Mutating a minibinder against dihydrofolate reductase

The target was dihydrofolate reductase from Pseudomonadota.

Target sequence: MNINLIWAQAQDRVIGNHGSMPWHLPEDLAHFRITTKNSPVIMGRKTWESLPSKFRPLPDRRNIILTRQLNWGSEFTNDEVIKANSIESAKTPQITGSGVKEVWVIGGGQIYSQFLELASRIEITEIHESFEGDTLAPKLSLDTWKEVRRIPNVSSSGIKFDFVSYQRIQGEIGQHSLAF

Starting minibinder sequence: MESPEEIFELLYAIMKFVDDERAEEMFKEVFRYREKYRKTGDEEDYKKFKELADELLEYLEKLSQ

Backbone model:
């Protein structure tokens, strides 16, 4: 089972968060929906709470909410919404579901940094605009992450952006720490 | 929650999960008037932005049923 990350960022790794989203990219909305379709999603509690209650849980997928709050989520009695109290538990079949091949981390910004060490793949929409923002995407080490695909685009409003795929470089991570 | 940025961010989060042509056209108009209000500061542009945002939210609520 693979853990993957997906986000959109402006120049200087500014990611969309509360209070500053100066772009409208329907192509990115579609890309997000297609990429995450039918996969479990992992989000932080604050991201979950930012959705109006009528629009949560996200349909047709398991919603995994990462939080250490003990009382959070006691009202959820089926497998549509599941609390994970740690990064380690969030990758278990008990949380992600049996036979699941991949899960997608969808935010917010602090959650991306926490899952980065476990991630196999990152899908980034790189928007060629400068915007002010107080939340940054994690910086990717070129020793660990390799760009494997870049699809340039221009929105109907003239904004240039790329869909970029990064893969973890195999053989550099704890998989090879089997030696004592 | 009354700033145009906060309203737009809410709609953006919902729109990530909506595959509907009419919703996308409405969202485009919400964005257009947010940008117009940002440039003009005209209260009439804010009123139009808010009206369009509320209409989109109502439409999205119907789709979620």
């Amino acid at each position: 089972m693979n853990i993957n990350l997906i986000w959109a960022q402006a120049q200087d790794r500014v990611i969309g968060n509360h209070g500053s989203m100066p772009w409208h990219l329907p192509e990115d909305l579609a890309h997000f929906r297609i990429t995450t379709k039918n996969s479990p999603v992992i989000m932080g509690r604050k991201t979950w709470e930012s959705l109006p209650s009528k629009f949560r849980p996200l349909p047709d997928r398991r919603n995994i909410i990462l939080t250490r709050q003990l009382n959070w989520g006691s009202e959820f009695t089926n497998d549509e919404v599941i609390k994970a109290n740690s990064i380690e538990s969030a990758k278990t079949p008990q949380i992600t579901g049996s036979g699941v091949k991949e899960v997608w981390v969808i935010g917010g910004g602090q959650i991306y940094s926490q899952f980065l060490e476990l991630a196999s793949r990152i899908e980034i929409t790189e928007i060629h605009e400068s915007f002010e923002g107080d939340t940054l995407a994690p910086k990717l080490s070129l020793d660990t992450w390799k760009e494997v695909r870049r699809i340039p685009n221009v929105s109907s409003s003239g904004i240039k952006f790329d869909f970029v795929s990064y893969q973890r470089i195999q053989g550099e991570i704890g998989q090879h720490s089997l030696a004592f | 929650m009354e700033s145009p940025e906060e309203i737009f961010e809410l709609l953006y989060a919902i729109m990530k999960f909506v595959d509907d042509e009419r919703a996308e056209e409405m969202f485009k108009e919400v964005f257009r008037y947010r940008e117009k209000y940002r440039k003009t500061g005209d209260e009439e542009d804010y009123k139009k932005f808010k009206e369009l945002a509320d209409e989109l939210l109502e439409y999205l609520e119907k789709l979620s049923q």

All structures here were modelled, and every effect on binding is a computed estimate that has not been tested by experiment.

Round 1 made E9R/F31G in the starting design, and predicted binding was about the same. On the binder's first helix, E9 had rested against target M21, whereas arginine lay against neighbouring S20. On the second helix, F31 had covered target W23 and H24, and glycine only grazed H24. The ring appeared dispensable, unless the arginine made up for it. The starting design remained the current lead.

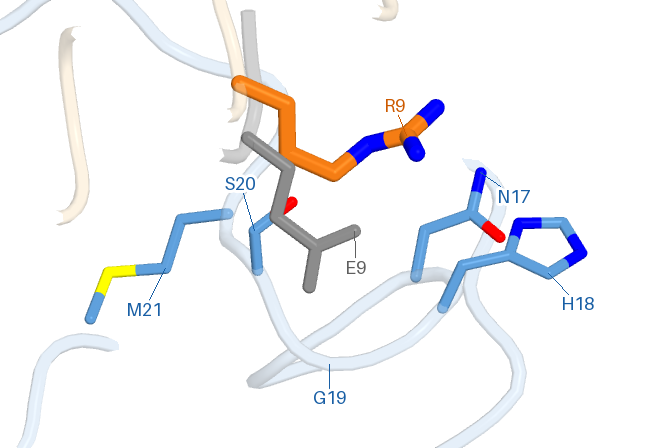
E9R, with the old side chain in gray, the new one in orange, and target residues N17 through M21 in blue. Here and below, any dashes link polar atoms that lie close in one sampled model; the text follows the consensus of the predictions, so the two can differ.

Round 2 tried Y12V/K16L/D19E, which ranked worse and was dropped. In the first helix, Y12 had contacted target M21, W23 and L29, and K16 had lain along target L29 and F32; the binder's loop residue D19 had only brushed target R33. The variant could not be placed reliably on the target. Valine's short reach and poor helix propensity may have contributed, but the mutations were not separated.

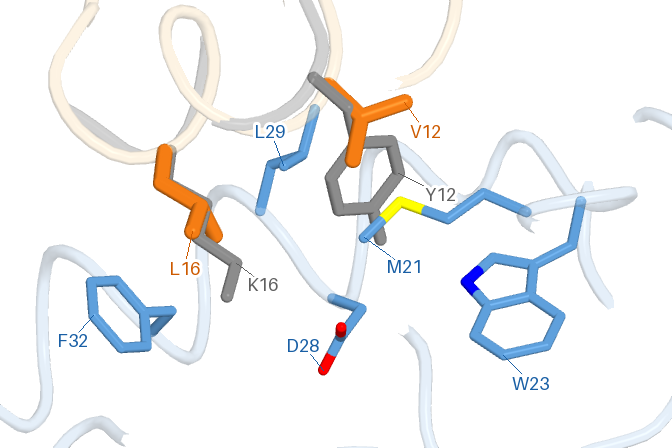
K16L and Y12V, overlaid on the earlier design's pose, near target M21, W23, L29 and F32.

Round 3 tested Y12H alone. Predicted affinity was higher, and this became the current lead. Tyrosine had touched target M21, W23 and L29, while histidine kept only L29. Added contact at this position therefore did not explain the gain. Possibly a smaller ring, still flat and polar, was easier to accommodate there.

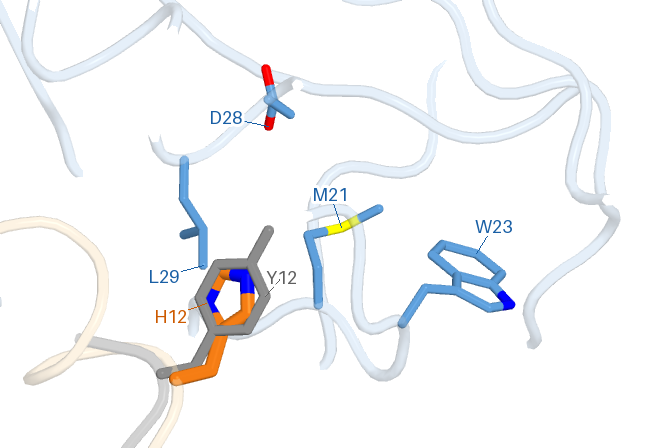
Y12H among target M21, W23, D28 and L29.

In round 4, I14V/K28T left the ranking essentially unchanged and was not kept. Valine preserved the first helix's nonpolar contact with target P52 and F55. On the second helix, threonine stayed against target H24, as lysine had, and added a hydrogen bond to it. New contacts formed around target S20 and M21, but the backbone of binder M15 lost its hydrogen bond to target R33, so gains and losses may have cancelled.

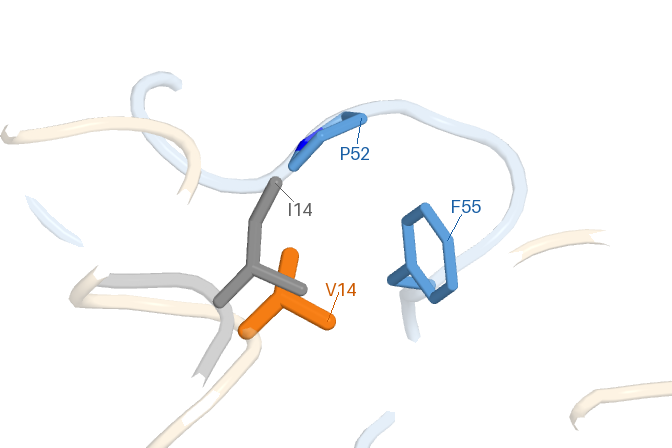
I14V beside target P52 and F55.

Round 5 introduced F8Y/L10I/E24M and gave stronger predicted binding, so all three were carried forward. Binder F8 had leaned on target P22 and W23; tyrosine, with its added hydroxyl, hydrogen-bonded to target H24. Nearby in the first helix, I10 met target P52 as leucine had. In the second helix, E24 gave up a salt bridge to target R33, and methionine settled against target P26 and L29, a plausible home for a flexible nonpolar chain. No single mutation could be credited.

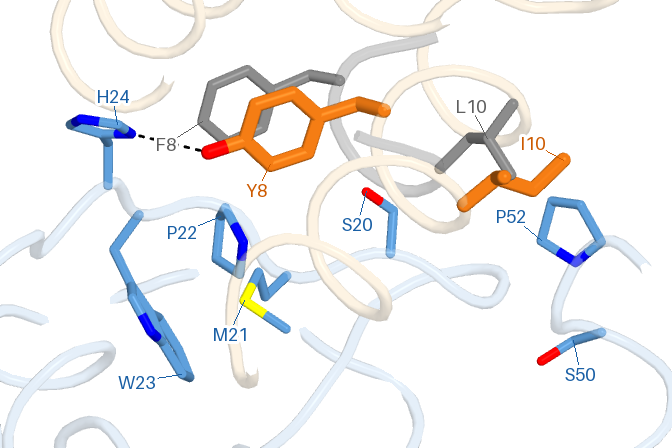
F8Y and L10I with target P22, W23, H24, S50 and P52.

With I14Y/K16Y/R34Q in round 6, predicted affinity was far lower, and the current lead stood. Binder I14 had sat against target P52 and F55, and K16 against target F32. From the second helix, R34 had hydrogen-bonded to target S20 and the M21 backbone. No dependable bound arrangement emerged. The bulky tyrosines may have crowded the interface, although a cost from the glutamine could not be excluded.

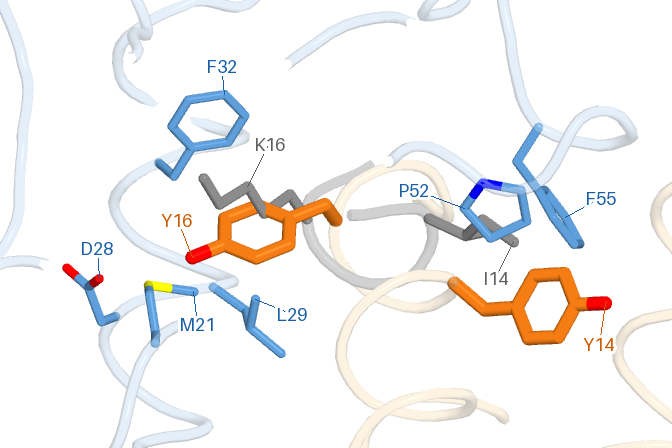
K16Y and I14Y near target L29, F32, P52 and F55.

Round 7, Y8N/E9Q/D19I, ranked far worse and was discarded. Each replaced residue had made polar contacts in the current lead: Y8 hydrogen-bonded to target H24, E9 to target S20 and the M21 backbone, and D19 formed a salt bridge with target R33. The variant's placement was too uncertain to read. Removing an aromatic ring and a charge pair together was a plausible cause.

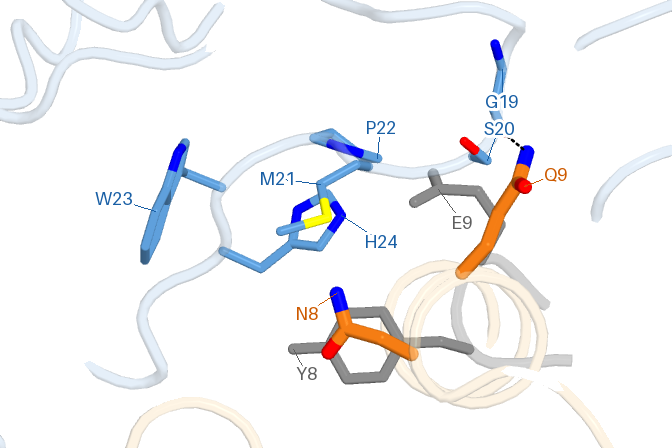
E9Q and Y8N along target residues G19 through H24.

Round 8 brought in H12W/E61I, and predicted binding was weaker. Tryptophan extended beyond histidine's partners, target M21 and L29, to W23, H24 and L25. On the third helix, isoleucine touched target K54 and F55 as glutamate had, but offered no charge to complement the lysine. Binder E5 and D19 lost their packing against target S20 and R33, respectively, though binder M15 regained its backbone bond to R33. The larger ring may have shifted the binder, or the lost charge may have mattered. Neither mutation was kept.

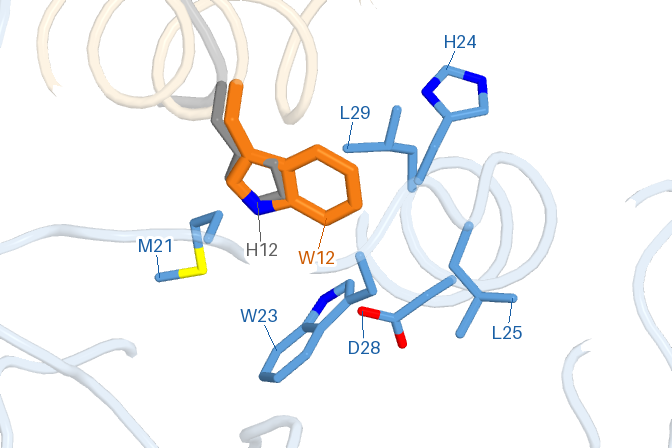
H12W among target M21, W23, H24, L25 and L29.

In round 9, E5N/E9T ranked better and became the current lead. Near the start of the first helix, asparagine retained glutamate's contact with target S20 and added a hydrogen bond to the H18 backbone. Threonine kept a hydrogen bond to target S20 and bonded to the backbone of G19 in place of M21. Binder Y8 also reached target M21 and the W23 backbone, and binder F17 reached target P59. Shorter, neutral side chains may have let the helix sit more snugly along the target loop.

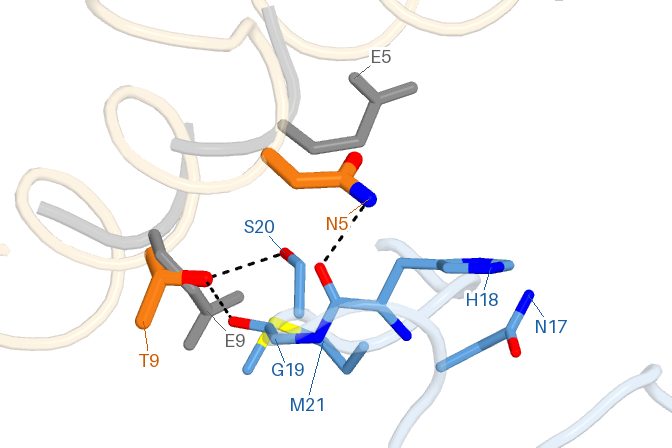
E5N and E9T beside target H18, G19, S20 and M21.

Round 10 paired A13L/L57F. Predicted affinity was higher, and both were adopted. In the first helix, A13 had scarcely reached target L51, whereas leucine pressed against L51 and L58. In the third helix, phenylalanine took over leucine's contact with target F55. Binder I14 moved from target P52 to L51, binder I10 gained target S50, and binder E61 left F55. Filling a hydrophobic gap was a reasonable explanation, though the aromatic pairing could also have helped.

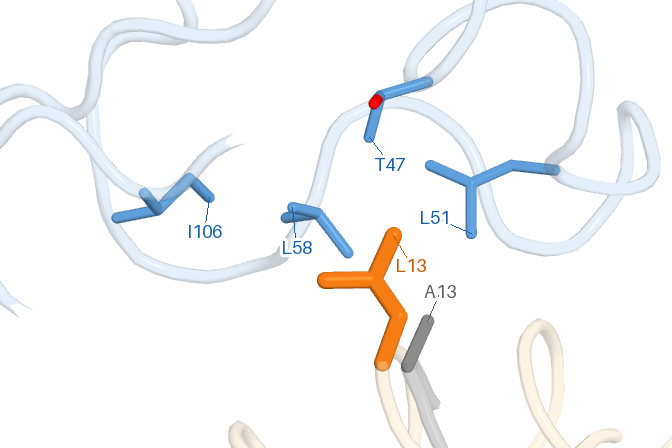
A13L facing target T47, L51, L58 and I106.

T9A/I14L/K16G, in round 11, made little difference to predicted binding and was not retained. Alanine still touched target S20 but lacked threonine's hydrogen bonds. Leucine met target L51 and F55 just as isoleucine had, and glycine gave up most of lysine's contact with target F32. This suggested that neither the T9 hydroxyl nor the K16 side chain was essential to the binder.

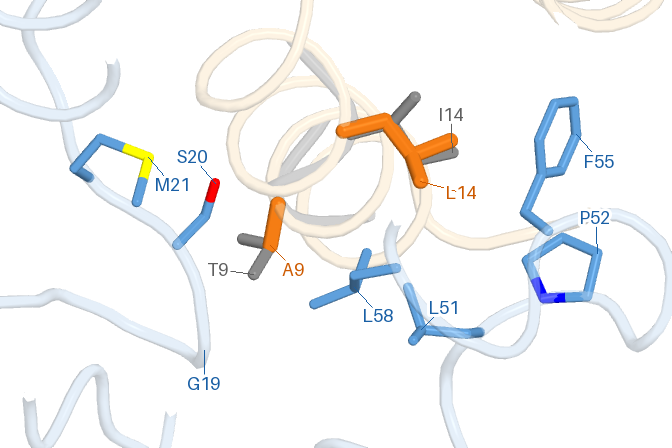
I14L and T9A with target G19, S20, L51 and F55.

Round 12 combined K16G/F27L and ranked level with the current lead, which stayed in place. Glycine again left only a faint contact with target F32. On the second helix, F27 had spanned target H24 and L29, while leucine reached only H24. Binder Y8 also lost its bond to the target W23 backbone. The contacts did not reveal why these losses cost so little.

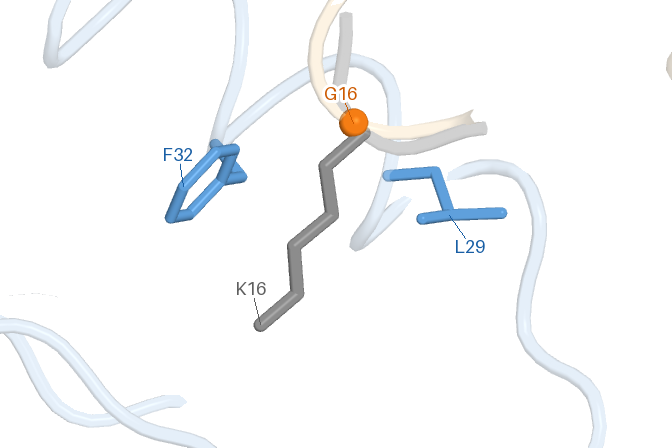
K16G beside target L29 and F32.

For R34K/S64M in round 13, predicted affinity was similar, and neither mutation went forward. Lysine lost arginine's hydrogen bonds to target S20 and M21 and only skimmed P22, while binder N5 lost its bonds to target H18 and S20. At the end of the third helix, methionine reached target F55 and P59, where serine had made no lasting contact. New nonpolar packing may have offset the polar losses.

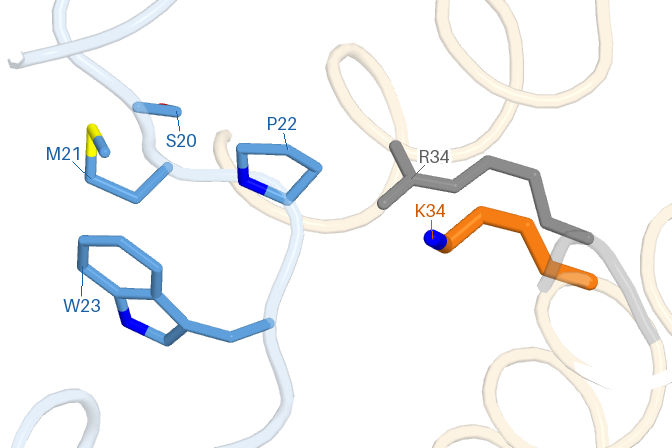
R34K near target S20, M21, P22 and W23.

Round 14 applied I14L/R32E, with no appreciable change in predicted binding. Leucine kept isoleucine's partners, target L51 and F55, and binder position 32, on the second helix, had no consistent target contact with either charge. A conservative swap and a mutation off the interface apparently changed little. The current lead was retained.

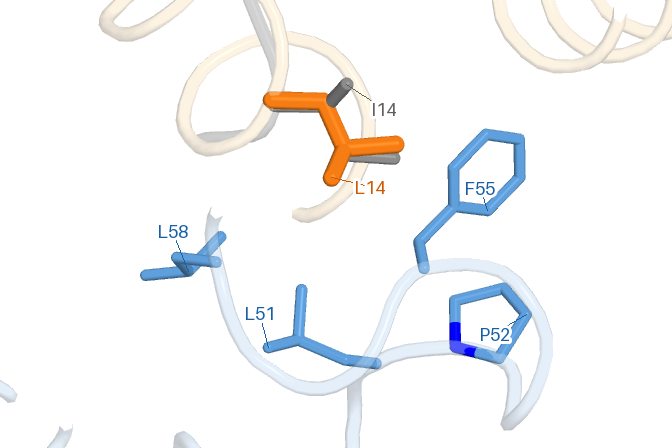
I14L beside target L51, P52, F55 and L58.

In round 15, K28Q/F31A ranked about the same and was set aside. Glutamine replaced lysine's packing against target H24 with a hydrogen bond. Alanine kept H24 but lost the phenyl ring's contacts with target P22 and W23, while binder F17 picked up target V41 and I106. As in round 1, the binder seemed able to do without a large residue at position 31.

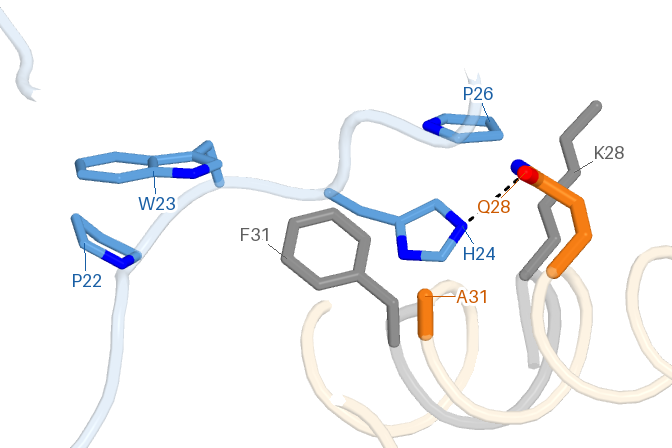
F31A and K28Q with target P22, W23, H24 and P26.

Round 16 tested I14Y/F17D. Predicted binding was far weaker, and the pair was rejected. Binder I14 had contacted target L51 and F55, and F17, at the end of the first helix, had nestled among target F32, L58, P59 and R61. The variant gave no trustworthy complex. Aspartate would probably be costly to bury in this largely nonpolar pocket, even near an arginine, but I14Y had also featured in round 6 and may have been responsible instead or as well.

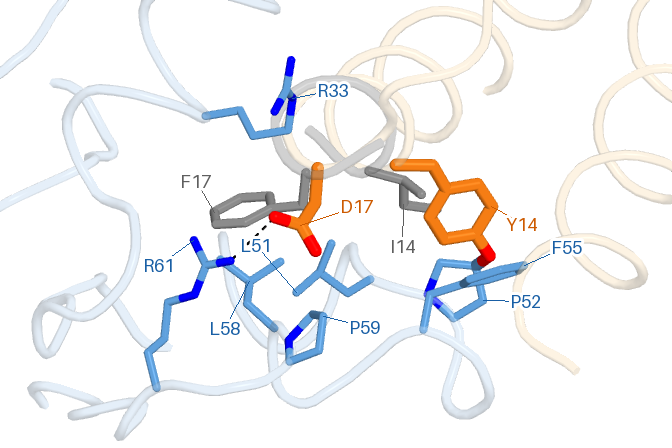
F17D and I14Y near target L51, F55, L58, P59 and R61.

Round 17 made I14L alone, and predicted affinity held roughly steady. Contacts with target L51 and F55 persisted; binder E61 regained F55, and binder N5 lost its bond to the target H18 backbone. Leucine and isoleucine, alike in size and hydrophobicity, appeared interchangeable here. The current lead kept I14.

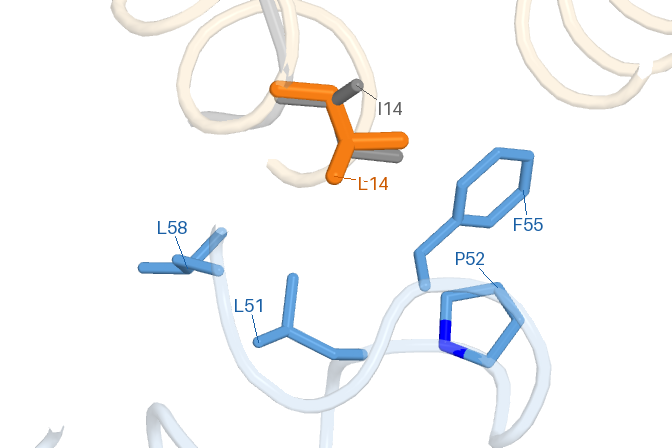
I14L with target L51, P52, F55 and L58.

Round 18 introduced I14A/F31I, which ranked far worse and was not adopted. Binder I14 had rested on target L51 and F55, and F31 on target P22, W23 and H24; the variant's contacts could not be assigned with confidence. Since glycine and alanine had been tolerated at position 31, lost hydrophobic bulk at 14 seemed the likelier cause, although a branched isoleucine at 31 might have fitted poorly too.

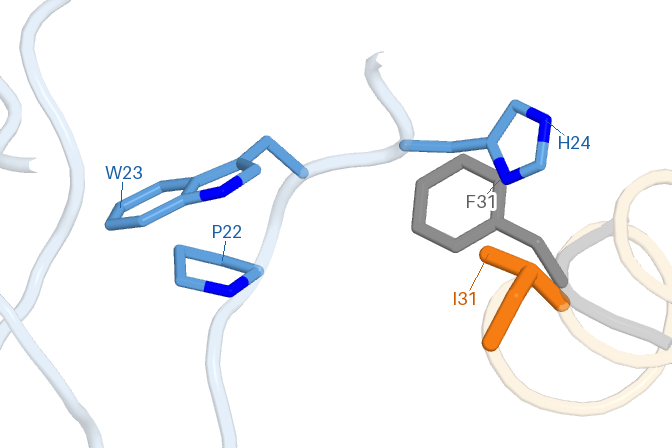
F31I, overlaid on the earlier design's pose, beside target P22, W23 and H24.

The best design overall was the one from round 10, carrying E5N/F8Y/E9T/L10I/Y12H/A13L/E24M/L57F. It ranked far better than the start, and its interface was predicted with confidence.

Final sequence: MESPNEIYTILHLIMKFVDDERAMEMFKEVFRYREKYRKTGDEEDYKKFKELADELFEYLEKLSQ

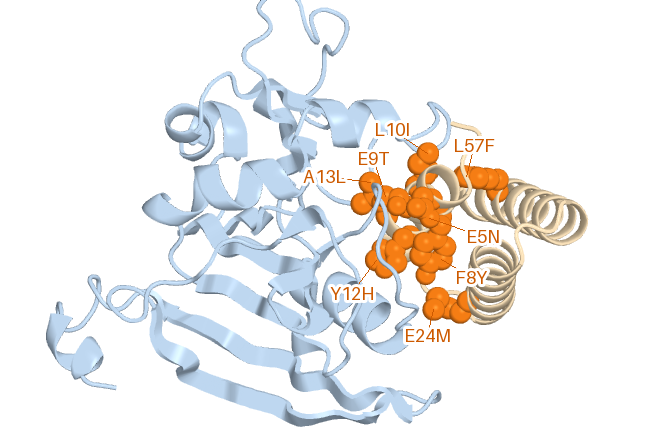
The whole final complex, with the target in pale blue, the binder in pale orange, and side chains that differ from the start as orange spheres.

Against this target, the predictions favored an interface carried mainly by the binder's first helix. Its hydrophobic centre placed L13 against target L51 and L58, a medium aliphatic residue at 14 (isoleucine, leucine or valine) against target F55, and F17 in the pocket around target F32 and L58. Binder F57 and L60 added cover over target F55 from the third helix. At binder position 12, facing target M21 and L29, histidine was preferred to tyrosine, the only gain traced to a single mutation.

Along the target loop from H18 to H24, the predictions favored short neutral residues at binder positions 5 and 9 and tyrosine at 8, with binder R34 supplying further hydrogen bonds. Nonpolar M24 suited target P26 and L29, and the binder's acidic D19 and E61 paired with target R33 and K54. Binder positions 16, 27 and 31 tolerated certain smaller side chains. The mutations to avoid, with the caveat that each was seen only in combination, were tyrosine or alanine at 14, aspartate at 17, valine or tryptophan at 12, and loss of the ring at 8 together with the charge at 19.